# Tuning a nanobody against RNA polymerase subunit epsilon

The target was the epsilon subunit of DNA-directed RNA polymerase, a small component of the bacterial transcription enzyme. Its binding site spanned strands, loops and a helix, mixing aromatic and charged side chains.

Target sequence: MIFKVYYQESKKQNPKRENTHALYLDAVDYPTARAAVEENTPFNVEHIEQLSEKALAYEQQSPDFKLTEF

Starting nanobody: QVQLQESGGGLVQAGGSLRLSCAASGRISDLYAMGWFRKAPGKEREFVAAIDLISGYIYYADSVKGRFAFSRDNAKNTVYLQMNSLKPEDTAVYYCVADDIGFSFLVGGRGDAYWGQGTQVTVSS

Co-folded model of the target and the binder:
């Protein structure tokens, strides 16, 4: 399953949209996706969404789309 | 709480153009996506175009690529849909939609996004 993770680069940053970034990762479920980010980064994870096939097809059109691997 | 107000709908001949506007107010700093859906009689709601406010990237349904142009006025928290080369099959109620979870949730058309009341676009042959 492909997950989109919304985060701030530091836990000291306010959780504002202008400080928010996204990454994509492949994981078997939501808890696994969350653990991968929390165990491998200092990021403040704001929320995580599972991408539907339709949403993934759109987001893959972006030149910035890539799967993060830890 | 986010309120969305659409404008710019109307009657136009095939081949013509219209520009839709959607002004957002309320807790707009919480929004992660904004866009447009349309609903024609006898059809399900259809995704048209949206911006992912995190990346700034704009996405279009295949049926409107090259004919519709999405834009945003950063100062007014307003998004626009310039609709060119209109066809009778573009006839629908157009809804502004906004989402505080993300673009993927918006494109799914789920009911707990923020929706405007809709504006009618009618394209005559």

All structures and mutation effects came from a structure prediction model, and none was measured. Numbering is sequential along each chain, with no antibody scheme applied. Every mutated residue belongs to the nanobody.

## Round 1: I28T/I101N

Ile28 in CDR1 had no lasting target contact, while the backbone of Ile101 in CDR3 hydrogen-bonded to target His47. The pair was predicted to improve binding and was carried forward. Thr28 stayed unengaged and Asn101 kept the backbone bond, so the contacts left the gain unexplained.

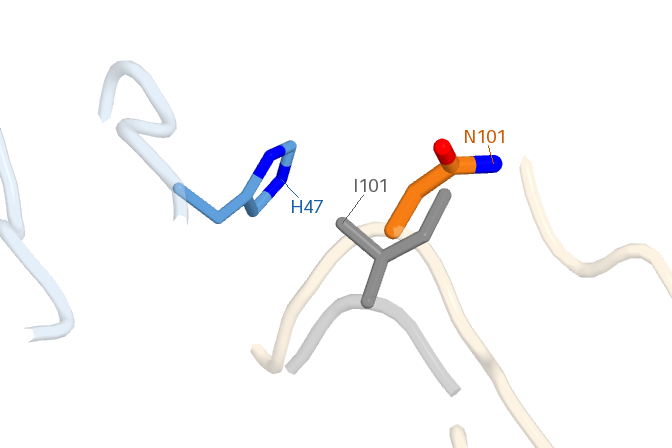
I101N beside target His47, with the old side chain gray, the new one orange and target residues blue. Dashes in these pictures mark polar contacts in a single prediction; a bond that most other predictions lack is treated as absent in the text.

## Round 2: Y59N/F103M

Tyr59 in CDR2 and Phe103 in CDR3 both rested against the target's helical Tyr58 and Glu59. Predicted affinity decreased sharply, and the pair was dropped. Asn59 reached only Tyr58, and Met103 kept just a backbone bond to target Glu49. Losing either ring could have loosened the hold on the helix.

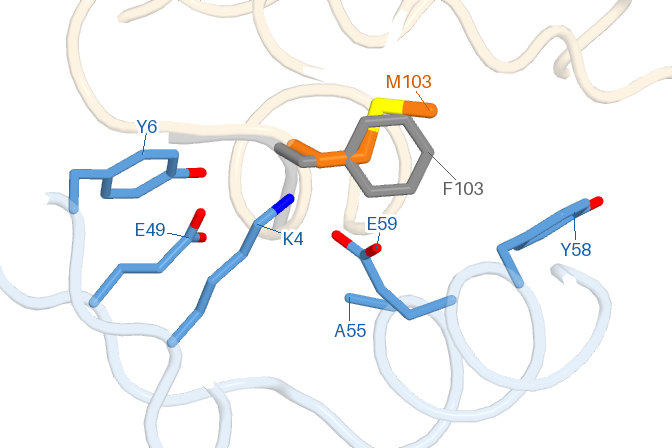
F103M near target Glu49, Tyr58 and Glu59.

## Round 3: Y59I

Here Tyr59, which lay against target Tyr58 and Glu59, changed alone. The variant was predicted to bind far worse than the best design so far. Ile59 touched Tyr58 but not Glu59, suggesting that a hydrophobic side chain could not substitute without tyrosine's reach.

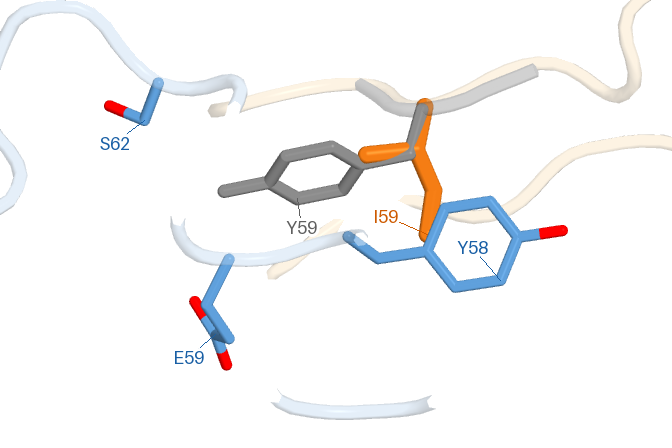
Y59I with target Tyr58, Glu59 and Ser62.

## Round 4: F105S

Phe105 in CDR3 only grazed target Glu49. Serine was predicted to boost binding and joined the best design so far. Its backbone hydrogen-bonded to Glu49, perhaps because removing a bulky, little-used ring let the loop settle against the target strand.

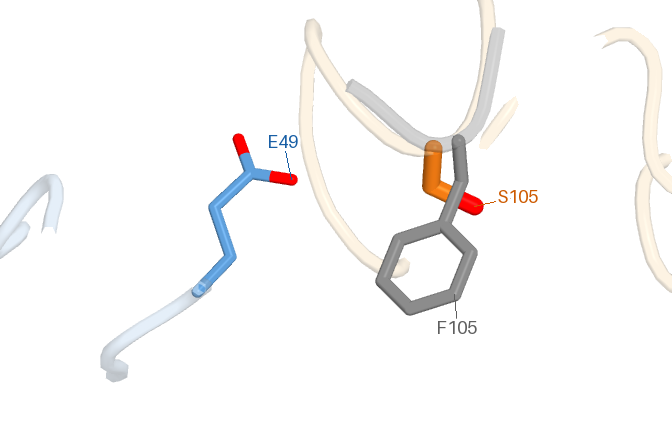
F105S beside target Glu49.

## Round 5: D99S/F103I/V107R

Asp99 had no stable partner, Phe103 leaned on target Tyr58 and Glu59, and Val107 sat against target Lys54, Ala55 and Tyr58. By the model, the triple mutant was much less likely to bind, and it was discarded. Ser99 remained unengaged, Ile103 lost Tyr58, and Arg107 brought positive charge close to Lys54. Poorer packing, repulsion or both may have been responsible.

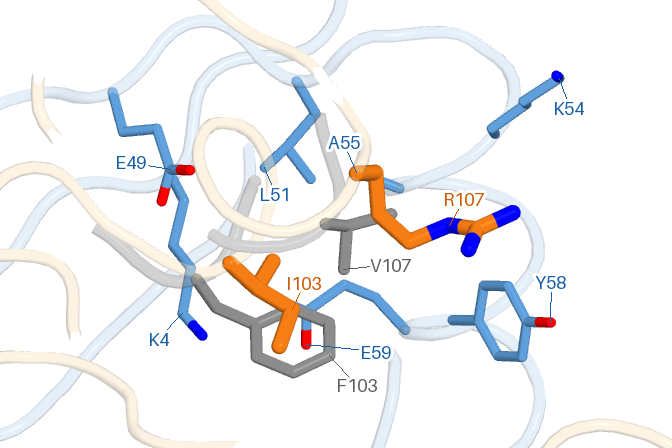
F103I and V107R near target Lys54, Ala55, Tyr58 and Glu59.

## Round 6: S55T/Y57Q/D99S

Ser55 and Asp99 had no consistent contacts, whereas Tyr57 lay along target Ser62, Pro63 and Asp64, hydrogen-bonding to the last. Predicted affinity increased, and all three mutations were kept.

Thr55 and Gln57 only brushed the target, and Ser99 stayed clear. However, nanobody Asp52 gained a hydrogen bond to target Tyr6 and no longer crowded the like-charged target Glu59, while nanobody Tyr59 bonded to target Lys4. CDR2 may have seated better, though no single mutation could be credited.

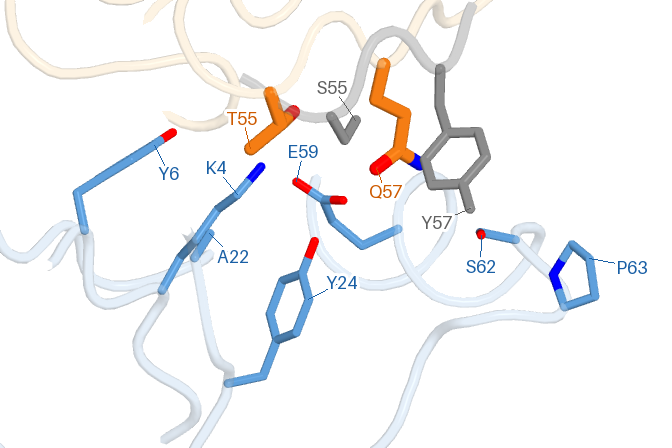
Y57Q and S55T among target Lys4, Tyr6, Tyr24 and Ser62.

## Round 7: Y32K/N101Q

Tyr32 in CDR1 nestled against target Tyr6 and His47 and hydrogen-bonded to Glu46, while Asn101 held His47 through its backbone. The pair was predicted to impair binding and was not kept. Gln101 preserved its bond, but Lys32 touched only His47. Lost packing on Tyr6 was one possible cause.

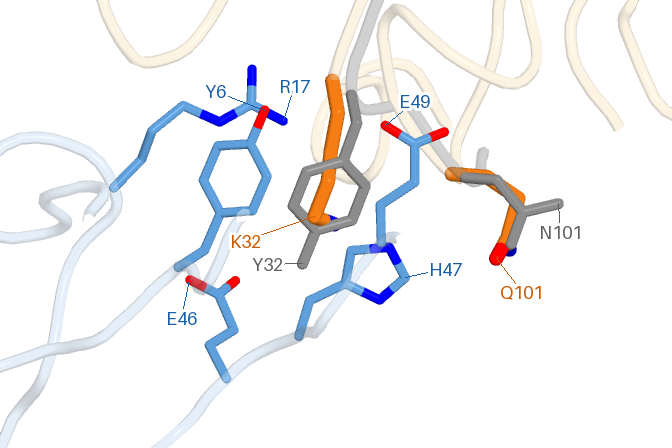
Y32K and N101Q near target Tyr6, Glu46 and His47.

## Round 8: D52Y

Asp52 in CDR2 formed a salt bridge with target Lys4 and a hydrogen bond with Tyr6. Tyrosine was predicted to diminish binding greatly. The model could not place this variant reliably, so its contacts were unknown. Lost charge and added bulk were both plausible causes.

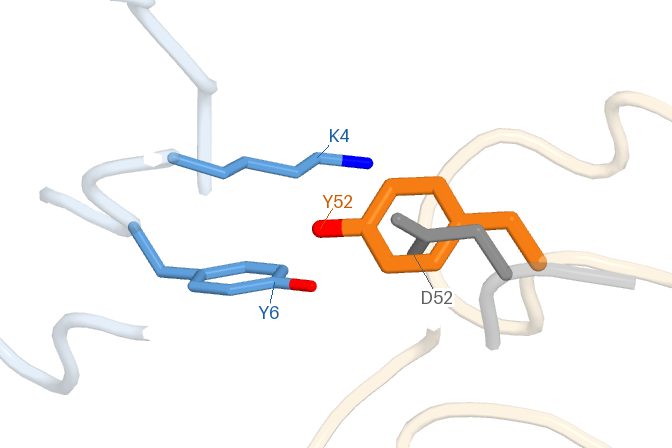
D52Y with target Lys4 and Tyr6.

## Round 9: I54S/Q57F/N101K

Ile54 fitted against target Tyr6, Arg17 and Thr20, Gln57 skimmed the surface, and Asn101 made its backbone bond to target His47. The combination was predicted to bind much worse and was set aside. No trustworthy binding arrangement emerged. Serine would offer less packing than isoleucine, but the mutations could not be judged separately.

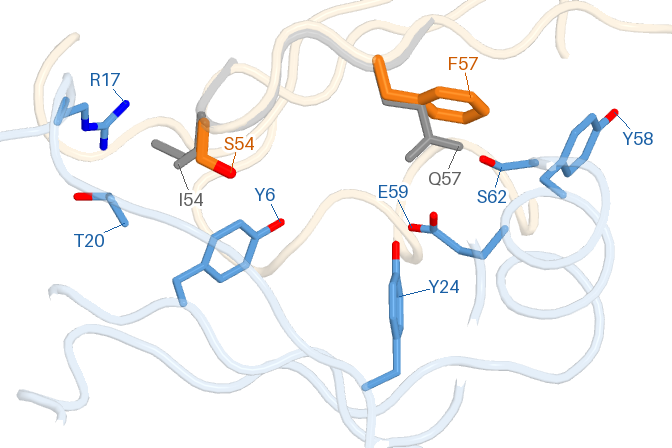
I54S and Q57F, overlaid on the earlier design's pose, near target Tyr6, Arg17, Thr20 and Tyr24.

## Round 10: Y59V

Tyr59 now hydrogen-bonded to target Lys4 and Glu59, besides resting on the helix. With valine, predicted affinity fell steeply. Val59 retained only target Tyr58, as asparagine and isoleucine had. Tyrosine's long ring and hydroxyl apparently let it link helix and strand.

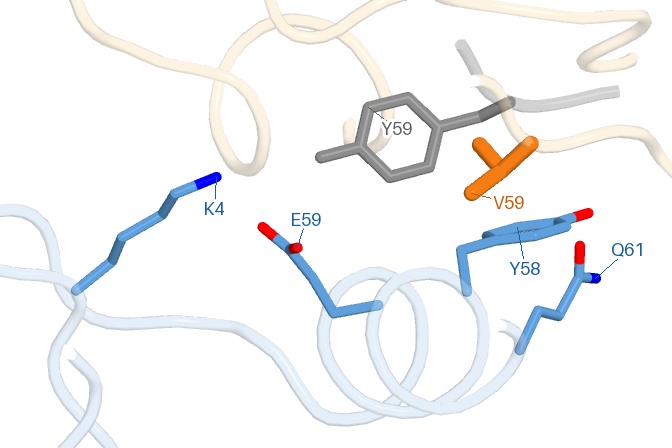
Y59V with target Lys4, Tyr58 and Glu59.

## Round 11: T55Y/S105R

Thr55 lightly touched target Lys4, Tyr6 and Ala22, and the Ser105 backbone bonded to target Glu49. The model made this pair far less likely to bind, so it was dropped. Arg105 kept its bond, and Tyr55 gained packing on target Ala22 and Tyr24. Yet the bonds from nanobody Asp52 to Tyr6 and nanobody Tyr59 to Lys4 vanished, suggesting that added bulk displaced CDR2.

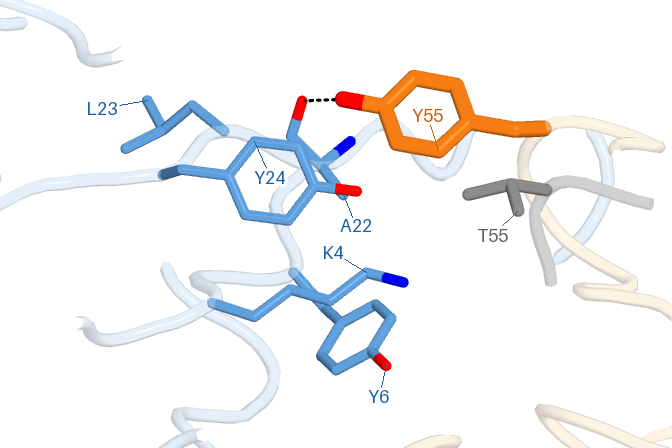
T55Y near target Tyr6, Ala22 and Tyr24.

## Round 12: Y32M

Tyr32 contacted target Tyr6 and His47, with a hydrogen bond to Glu46. Methionine left predicted binding essentially unchanged and was not adopted. Met32 preserved the packing without the hydrogen bond, implying that the bond was dispensable.

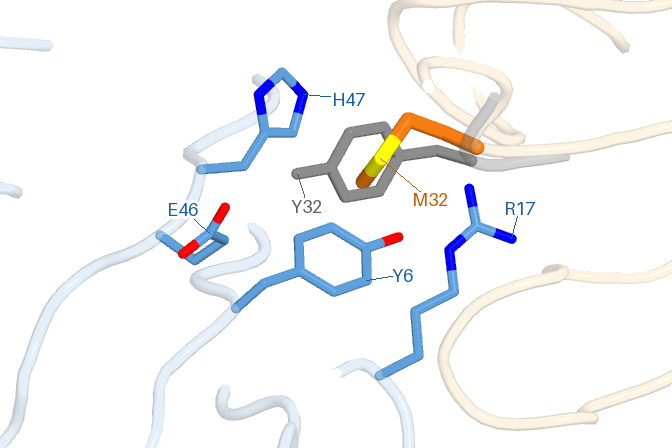
Y32M with target Tyr6, Glu46 and His47.

## Round 13: L31I/Q57Y/G102F

The backbones of Leu31 and Gly102 bonded to target Arg17 and Glu49, respectively, while Gln57 made only glancing contact. This set was predicted to impair binding severely and was rejected. Ile31 kept its bond, and Tyr57 lay along target Gln61 to Pro63. Phe102 met target Tyr6 and His47 but lost the Glu49 bond, and nanobody Asp52 left Tyr6. The new rings may have disturbed the existing fit.

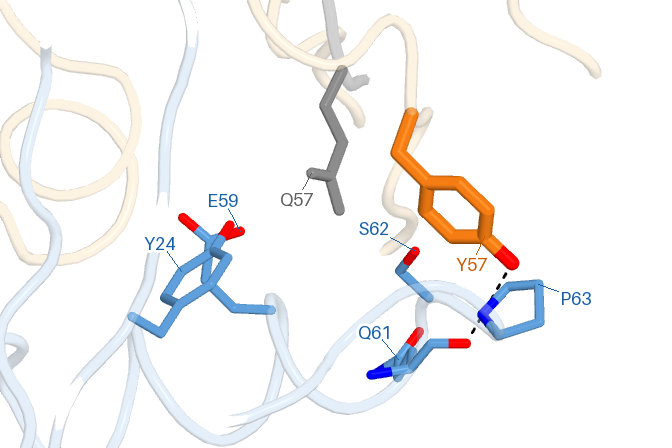
Q57Y near target Gln61, Ser62 and Pro63.

## Round 14: D52V

Asp52, the partner of target Lys4 and Tyr6, gave way to a similarly sized nonpolar residue. Predicted affinity decreased substantially. Val52 still touched Tyr6 but formed neither the salt bridge nor the hydrogen bond. Taken with D52Y, this pointed to a need for the carboxylate itself.

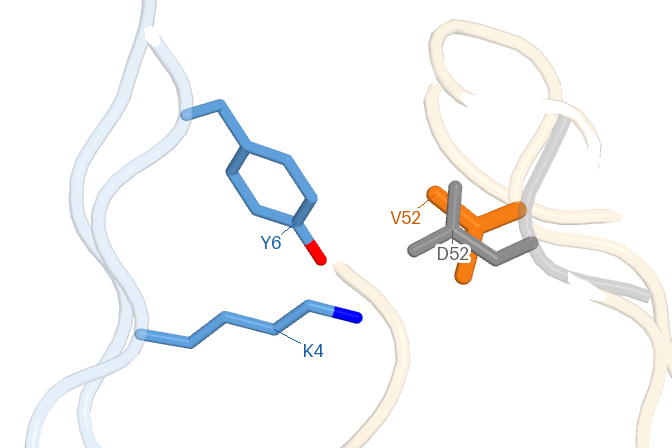
D52V with target Lys4 and Tyr6.

## Round 15: S104I

Ser104 in CDR3 sat against target Glu49 and Leu51 and hydrogen-bonded to Glu49, Gln50 and Ser52. Isoleucine was predicted to bind far worse. It added packing on target Ser52 and Ala55 but lost the Gln50 and Ser52 bonds. This polar niche seemed to suit a small hydroxyl side chain.

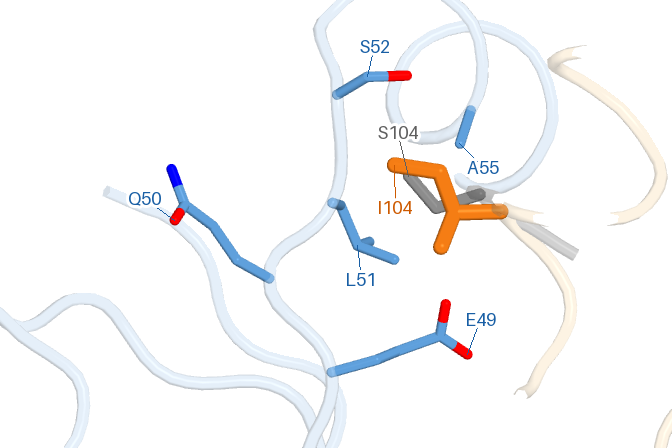
S104I with target Glu49, Gln50, Leu51, Ser52 and Ala55.

## Round 16: S29R/Y32E/I54V

The Ser29 backbone bonded to target Arg17, Tyr32 engaged target Tyr6, Glu46 and His47, and Ile54 met target Tyr6, Arg17 and Thr20. Together, the mutations were predicted to diminish binding strongly and were not retained. Arg29 lost its bond, and Val54 no longer reached Arg17. Glu32 bonded to His47 but gave up Glu46. A weaker hold on the Arg17 loop may have contributed.

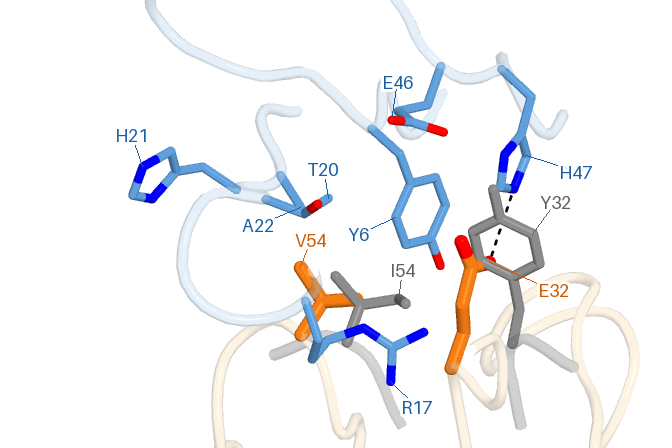
I54V and Y32E near target Tyr6, Arg17, Thr20, Glu46 and His47.

## The best design and what the target wants

The round 6 design, carrying I28T/S55T/Y57Q/D99S/I101N/F105S, was the best overall. It had a confidently modelled interface and was predicted to bind far better than the starting nanobody.

Final nanobody: QVQLQESGGGLVQAGGSLRLSCAASGRTSDLYAMGWFRKAPGKEREFVAAIDLITGQIYYADSVKGRFAFSRDNAKNTVYLQMNSLKPEDTAVYYCVASDNGFSSLVGGRGDAYWGQGTQVTVSS

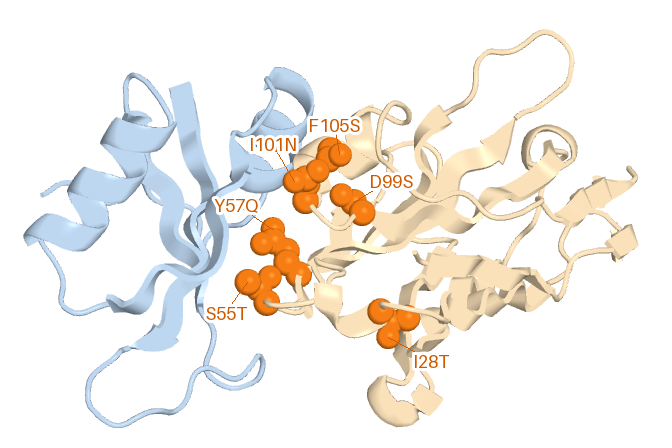
The final complex, with the target pale blue, the nanobody pale orange and side chains that differ from the start as orange spheres.

Single mutations gave the clearest guidance. The predictions favored nanobody Asp52 for target Lys4 and Tyr6, nanobody Tyr59 for target Lys4, Tyr58 and Glu59, and nanobody Ser104 for the target's Gln50 to Ser52 stretch. At nanobody position 105, serine was preferred to phenylalanine, with the CDR3 backbone bonding to target Glu49. Position 32 accepted tyrosine or methionine against target Tyr6 and His47.

More tentatively, combined mutations favored keeping nanobody Phe103 and Val107 against the helix, Ile54 against the Arg17 loop, and glycine at 102. The predictions argued against nonpolar replacements at nanobody positions 52 and 104 and shorter side chains at 59. With less certainty, they also disfavored aromatic bulk at 55 and 57 and positive charge beside target Lys54.